The target was a bacterial holo-[acyl-carrier-protein] synthase, the enzyme that attaches phosphopantetheine to acyl carrier protein. Its site was a mostly helical surface with a short stretch of loop, and the binder was a nanobody.

Target sequence: MVGIDIVDISRIGDVVKKYGDKFLSRVFTQQELEYAGKKRRMYESLAGRFAAKEAFIKAYGKRVGWREIEIIQRGGKPSIQCRGRLYEDVSISHERAYAVAVVMIGKGE

Starting nanobody: EVQLVESGGGVVQPGGSLRLSCVASRITSKIIVGAWYRQTPGNQRDWLATIYGKTITTYADSVKGRFTVSRDNAKNTVYLQMNSLRPEDTALYYCRDYDGDYWGQGTLVTVSS

Folding the sequences together gives this model.
């Protein structure tokens, strides 16, 4: 199963400006916020993680909560941890105003 | 344009405390996600702490447990409370507003005997 999503980085900024803690705490884990908060392009990092969560939801095909999906960054490579499983077929890319993510989940996962 | 103004720097002895403030110049512009950095001569700015909205905070390992970032929305101000200061904390401290990608001019902190 393949999921793809594209996110306007400025829209992430707008939602954070409007909803603040409510949006951030509903969608992101503390570790994801810690990773993004130290980045020079913090909203780009949040947008990438948001896109990856959306792409995962599309590929997963089951109901799942935002915070059950955690993007983990190790050595510059993203992975997704969800419900005790690690999904490594994840790619996140950025171009100017957009972030895009692709997630592939094997059959039976 | 929006300008950020840091204040509260000064000279303090090791083990002492200081509270830095960062204020946005425009009343209608709010610092929603703010961060603190510091810089020594010849080096890049080092990230210290970020505050998201009102209550969500993150810290660099080097300052975790000693520094606390906070905010007062009514004053559009972000604070950095620095406790247990060490000589290696001597630096120019900068505030950053991620919403507009703005920086302040910096406030100097000197920790010396």
């Amino acid at each position: 199963m393949v999921g793809i999503d594209i996110v306007d980085i400025s829209r992430i900024g707008d939602v954070v400006k409007k909803y603040g803690d409510k949006f951030l705490s509903r969608v992101f884990t503390q570790q994801e916020l810690e990773y993004a908060g130290k980045k020079r392009r913090m909203y780009e990092s949040l947008a990438g993680r948001f896109a990856a969560k959306e792409a995962f939801i599309k590929a997963y095909g089951k109901r799942v909560g935002w915070r059950e999906i955690e993007i983990i960054q190790r050595g510059g490579k993203p992975s997704i941890q969800c419900r005790g499983r690690l999904y490594e077929d994840v790619s996140i890319s950025h171009e100017r105003a957009y972030a895009v993510a692709v997630v592939m989940i094997g059959k039976g996962e | 344009e929006v300008q950020l103004v840091e204040s509260g720097g000064g000279v303090v002895q090791p083990g002492g405390s200081l509270r830095l403030s960062c204020v946005a110049s425009r009343i209608t512009s709010k610092i929603i996600v703010g961060a603190w950095y510091r810089q020594t001569p010849g080096n890049q700015r080092d990230w210290l702490a970020t505050i998201y909205g009102k209550t969500i905070t993150t810290y660099a390992d080097s300052v975790k447990g000693r520094f606390t970032v906070s905010r007062d929305n009514a004053k559009n101000t972000v604070y950095l409370q620095m406790n247990s200061l060490r000589p290696e904390d001597t630096a120019l401290y900068y505030c950053r507003d991620y919403d507009g990608d703005y920086w302040g001019q910096g406030t100097l902190v000197t920790v010396s005997s």

Numbering runs sequentially along each chain, not by an antibody scheme. The target's helices presented residues from V16 to L46, with K39 and R40 in the loop. Every structure and binding outcome here was computed, not measured. Each candidate was made from the parent, the best design at that point.

## Candidate 1: T58K

Binder T58, in CDR2, lay against target L33 and E34. Compared with the parent, T58K was predicted to reduce affinity, and it was dropped. The lysine kept both contacts and hydrogen-bonded to target Q30, while binder T57 lost its backbone bond to Q30. A long, charged side chain may have been a poor partner for L33.

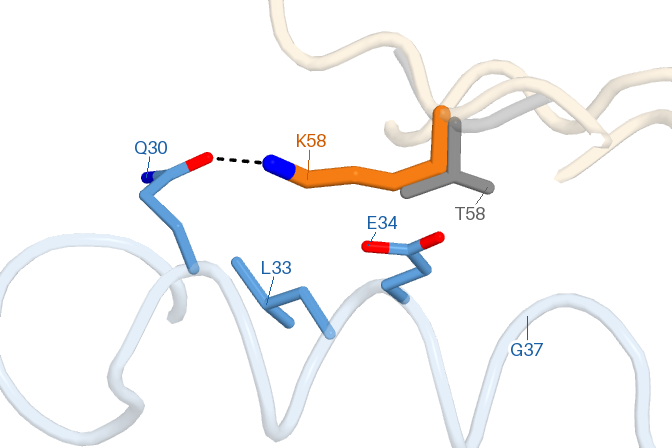
T58K, with the old side chain in gray, the new one in orange, and target Q30, L33, E34 and G37 in blue. Throughout, dashed lines are the polar contacts of just the one model drawn; the text counts only contacts that most of the models share.

## Candidate 2: T57V

Next door, binder T57 made a backbone hydrogen bond to target Q30. With T57V, the nanobody was predicted to bind much like the parent, which was retained. Valine made no lasting contact with the target, so that bond probably contributed little.

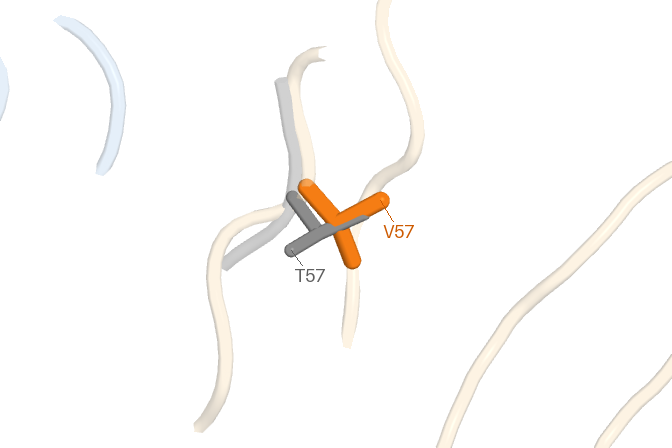
T57V, with no target residue near enough to draw.

## Candidate 3: Y52G

Binder Y52, in CDR2, sat among target L24, L33, G37 and M42 and hydrogen-bonded to the backbone of L33 and G37. The predicted outcome of Y52G was a large loss, and tyrosine stayed. The complex could not be modelled reliably. Glycine presumably gave up both the ring that covered this hydrophobic patch and the hydroxyl that reached the backbone.

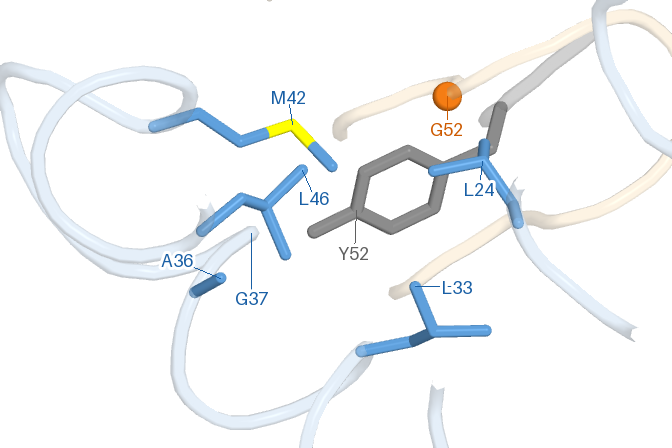
Y52G among target L24, L33, G37 and M42.

## Candidate 4: D99I

In CDR3, binder D99 rested against target Y43 and hydrogen-bonded to it. Swapping in isoleucine gave a weaker predicted binder, which was set aside. I99 touched target K17 and Y43 but could not make the hydrogen bond, a likely part of the cost. Binder R96 and Y98 also lost some contact with the target loop.

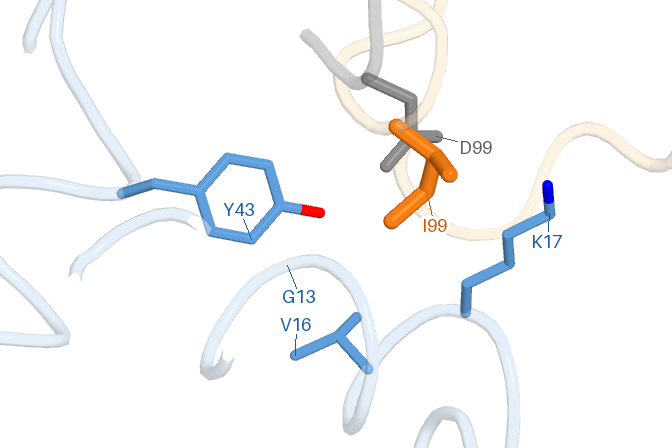
D99I near target G13, V16, K17 and Y43.

## Candidate 5: T50D and R96Q

Binder T50, in CDR2, lay against target G37, and R96, in CDR3, against target R40, each bonding to its partner's backbone. Together, T50D and R96Q were predicted to reduce affinity sharply, and neither was kept. No dependable binding mode emerged. Burying a carboxylate against G37 could be costly, as could shortening the side chain at 96, but the effects could not be separated.

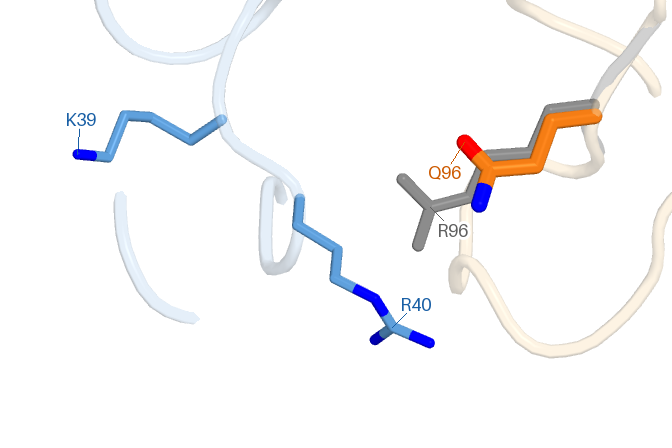
R96Q laid onto the parent's pose, beside target K39 and R40.

## Candidate 6: G53Y

Binder G53, in CDR2, only grazed target D21. With G53Y, predicted binding was about the same, and the parent stood. The ring lay on target G20 and D21, but binder I32 lost contact with target V16, and binder K54 lost its backbone bond to D21. The gains and losses may have cancelled.

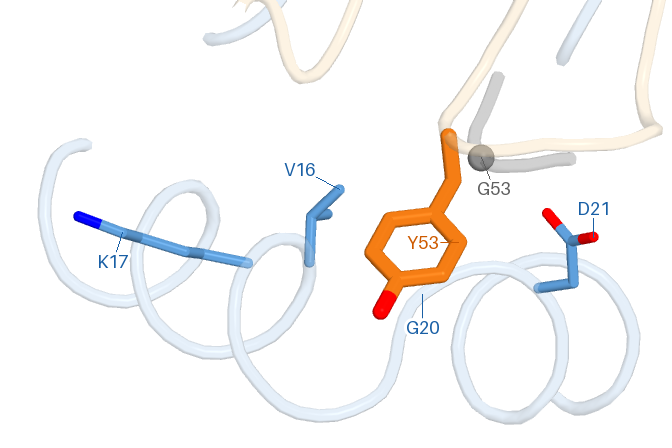
G53Y beside target V16, K17, G20 and D21.

## Candidate 7: T58V

Binder T58 still rested on target L33 and E34. The predicted outcome of T58V was an improvement, and this became the parent. Valine kept the same partners, and binder I56 gained contact with target S25. Valine has nearly threonine's shape, with a methyl in place of the hydroxyl. Taken with the lysine result, this suggested that L33 and the aliphatic part of E34 preferred a compact, nonpolar neighbor.

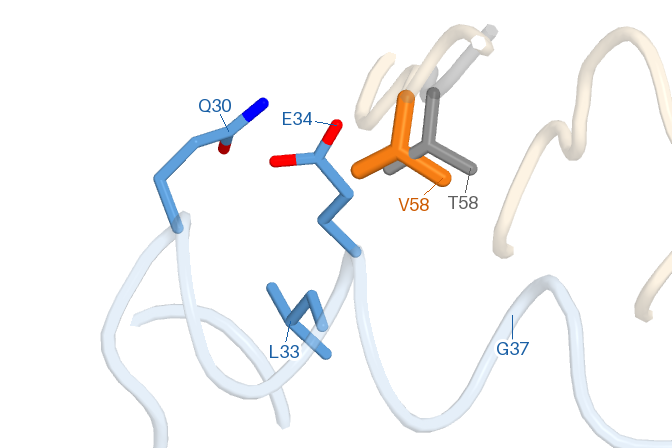
T58V beside target Q30, L33, E34 and G37.

## Candidate 8: T50N and Y98F

Binder T50 bonded to the backbone of target G37, while Y98, in CDR3, bonded to the backbone of target G37 and K39 and leaned on M42. With T50N and Y98F swapped in, the nanobody ended up a far weaker predicted binder, and both were discarded. N50 scarcely reached G37. F98 kept M42 but, lacking a hydroxyl, made neither bond. Losing hold of the target backbone was the likely cause, though neither replacement was tested alone.

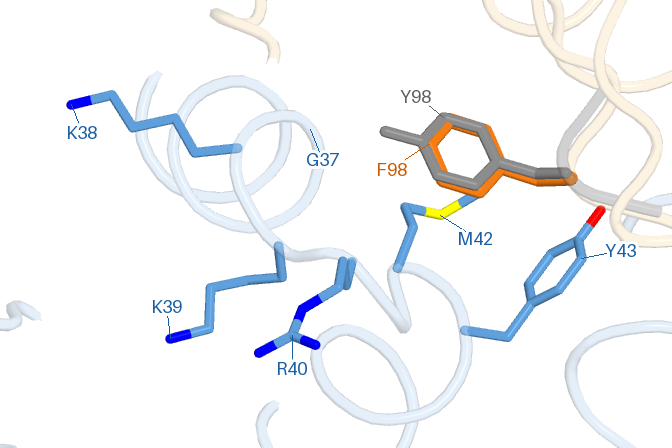
Y98F near target G37, K39, R40 and M42.

## Candidate 9: T50P

Here binder T50, with its packing and hydrogen bond at target G37, was replaced on its own. T50P was predicted to reduce affinity greatly, so threonine remained. There was no trustworthy pose to inspect. Proline has neither a hydroxyl nor a backbone NH, and it may also have distorted the strand leading into the CDR2 turn.

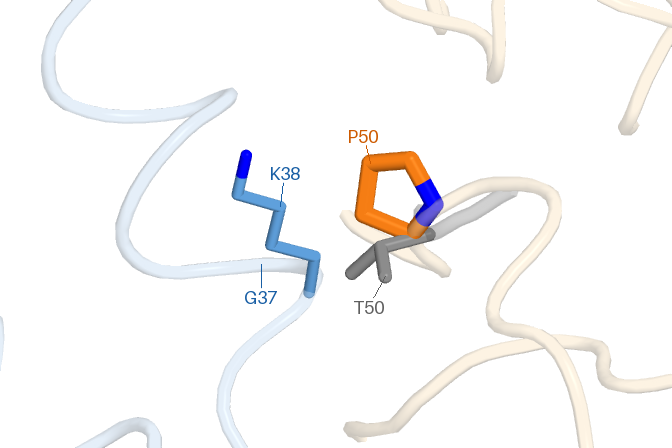
T50P laid onto the parent's pose, beside target G37 and K38.

## Candidate 10: Y52R

Binder Y52 covered the patch formed by target L24, L33, G37 and M42. With Y52R, the nanobody was predicted to bind far more loosely, and the candidate was dropped. Arginine kept M42 but bonded to the backbone of target K39 and R40 instead. The pose shifted, and binder I32 and V33 lost their contacts. A flexible, charged side chain apparently could not stand in for the ring.

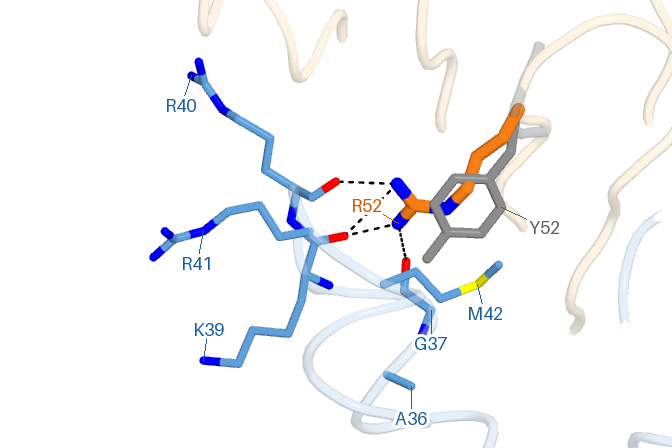
Y52R, with the parent laid onto the new pose, near target G37, K39, R40 and M42.

## Candidate 11: D99M

Binder D99 still touched and hydrogen-bonded to target Y43. The computed outcome of D99M was a loss of affinity, and aspartate was retained. Methionine spread across target G13, K17 and Y43 without the bond. As with isoleucine, broader nonpolar contact seemed not to repay the missing polar interaction.

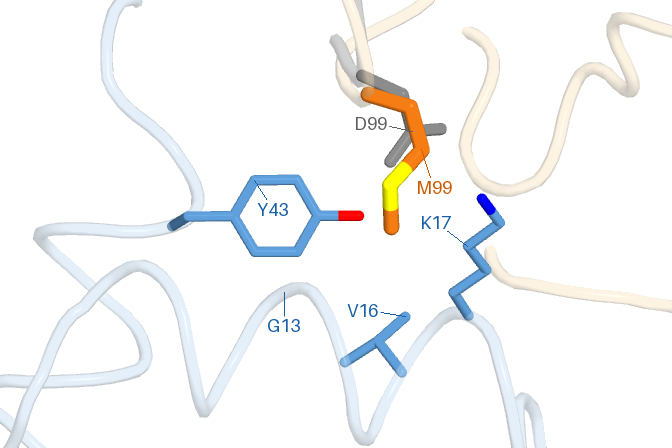
D99M near target G13, V16, K17 and Y43.

## Candidate 12: I56N

Binder I56, in CDR2, nestled against target D21, L24, S25 and L33. Putting in asparagine made a weaker predicted binder, and the parent was unchanged. N56 hydrogen-bonded to D21 and S25 and still touched L33, but it left L24. The new bonds probably did not make up for the lost hydrophobic packing.

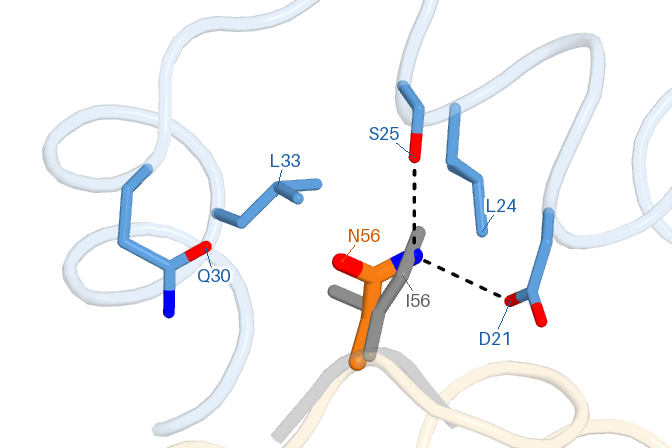
I56N among target D21, L24, S25 and L33.

## Candidate 13: I56D

The same isoleucine, lying between target D21 and the two leucines, was next changed to aspartate. I56D was predicted to reduce affinity severely and was not kept. The binder could not be placed with confidence. Aspartate would bring a negative charge close to D21 as well as sacrificing packing, which may explain why it cost more than asparagine.

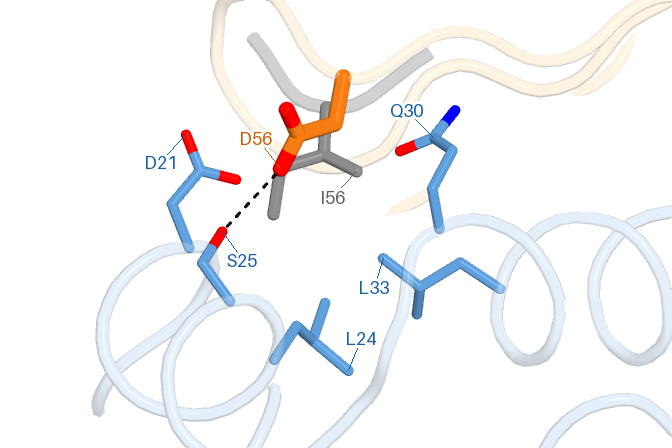
I56D among target D21, L24, S25 and L33.

## Candidate 14: R96Y

Binder R96 lay on target R40 and bonded to its backbone, putting two positive charges close together. With R96Y, the nanobody was predicted to bind more tightly, and it became the parent, carrying T58V as well. Y96 lay against R40, which also gained contacts with binder Y98 and W103 and a salt bridge to binder D101. Removing the repulsion while keeping a broad surface probably let these residues close around the target arginine.

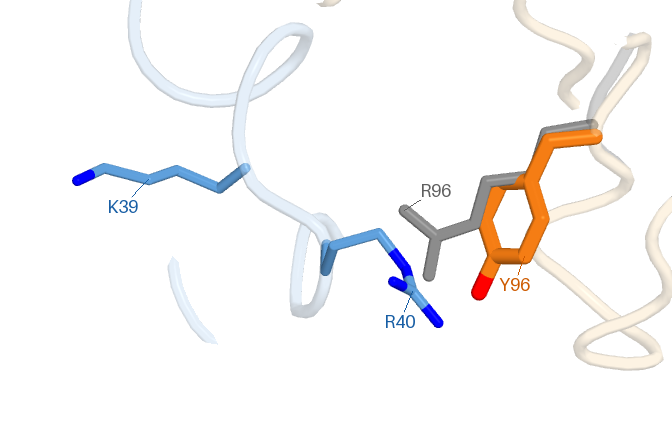
R96Y beside target K39 and R40.

## Candidate 15: I31Q and I56T

Binder I31, in CDR1, had no persistent target contact, while I56 touched target D21, L24 and S25. The predicted outcome of I31Q with I56T was an improvement, and both passed into the parent. Q31 only brushed target K17. T56 stayed on L24 and bonded to D21 through both side chain and backbone. Elsewhere, binder D99 gained a salt bridge to K17, while binder I32, Y52 and Y98 gave up some contact.

Threonine is branched like isoleucine, so it may have added polar bonds while preserving the L24 packing that asparagine lost. Still, the gain could not be assigned to either replacement alone.

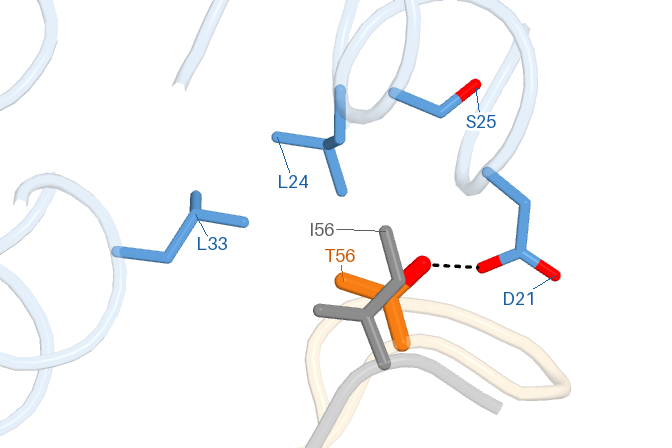
I56T among target D21, L24, S25 and L33.

## Candidate 16: Y52S and D99I

Binder Y52 covered target L24, L33 and M42, and D99 now paired with target K17 as well as Y43. Swapping in Y52S and D99I left a far weaker predicted binder, which was discarded. No convincing complex was obtained. Losing the ring and introducing I99 had each been unfavorable in an earlier parent, so both probably contributed.

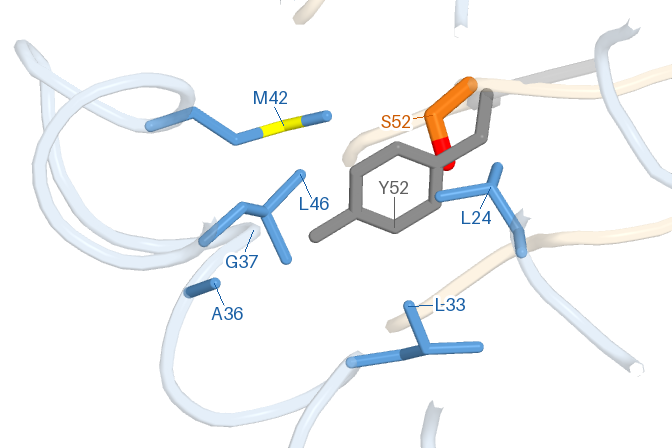
Y52S among target L24, L33, G37 and M42.

## Candidate 17: G53H

Binder G53 still made only glancing contact with target D21. G53H was predicted to leave affinity about the same, and glycine stayed. Histidine lay against target K17, G20 and D21 and bonded to the backbone of K17 and D21, while binder T50 lost its packing on target G37. As with tyrosine, added contact here may have been offset elsewhere.

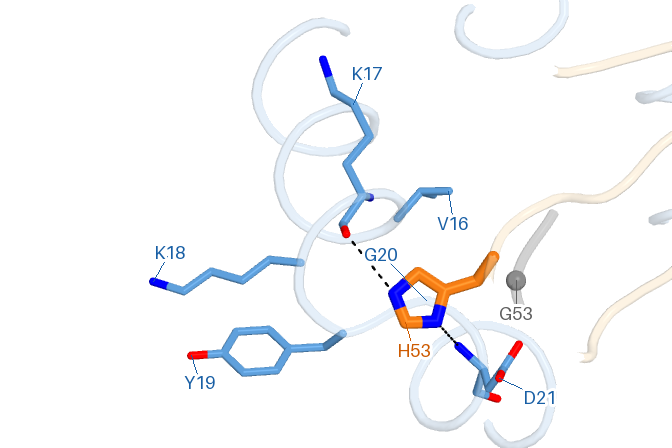
G53H beside target K17, G20 and D21.

## Candidate 18: Y96Q

In this parent, binder Y96 both lay against target R40 and bonded to its backbone. With Y96Q, the nanobody was predicted to bind far more loosely, so tyrosine was kept. Glutamine hardly reached R40, and hydrogen bonds from binder K54, T57 and Y98 to the target disappeared. A neutral side chain was apparently not enough, and the ring itself probably helped to seat the binder.

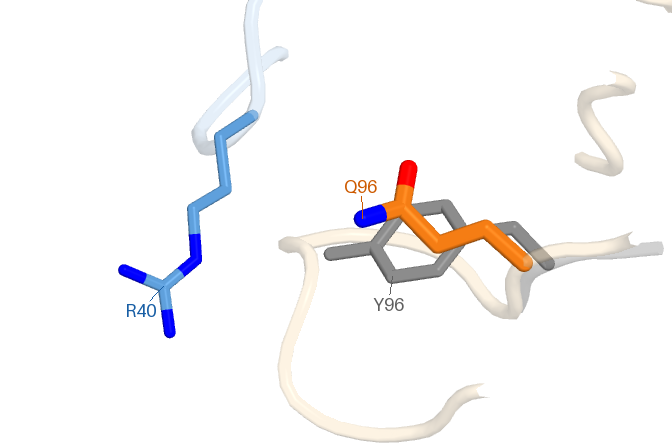
Y96Q beside target R40.

## The final design

The best design was candidate 15, carrying I31Q, I56T, T58V and R96Y. It was predicted to bind far better than the starting nanobody, and its interface was modelled with confidence.

Final sequence: EVQLVESGGGVVQPGGSLRLSCVASRITSKQIVGAWYRQTPGNQRDWLATIYGKTTTVYADSVKGRFTVSRDNAKNTVYLQMNSLRPEDTALYYCYDYDGDYWGQGTLVTVSS

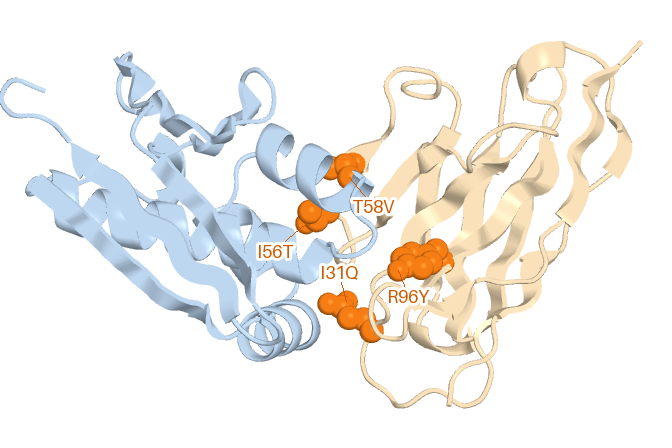
The final complex, with the target in pale blue, the binder in pale orange and the side chains that differ from the start as orange spheres.

## What the target wants

The predictions favored an interface built around two binder tyrosines: Y52, covering target L24, L33 and M42 while bonding to the backbone, and Y96, lying against target R40. They also favored keeping binder T50 and Y98, whose hydroxyls were well suited to the backbone at target G37, although Y98 was never changed alone. Framework W47 and K64 contacted the target too, but went untested.

Around that core, the preferred binder residues were a compact, nonpolar valine at 58, a branched side chain at 56 that kept contact with target L24 (threonine, in company with Q31), and aspartate at 99 for target K17 and Y43. The replacements tried at binder 53 and 57 made little difference.

The predictions argued against removing the ring at 52 or 96, and against proline at 50, positive charge at 58 or 96, asparagine or especially aspartate at 56, and hydrophobic side chains at 99.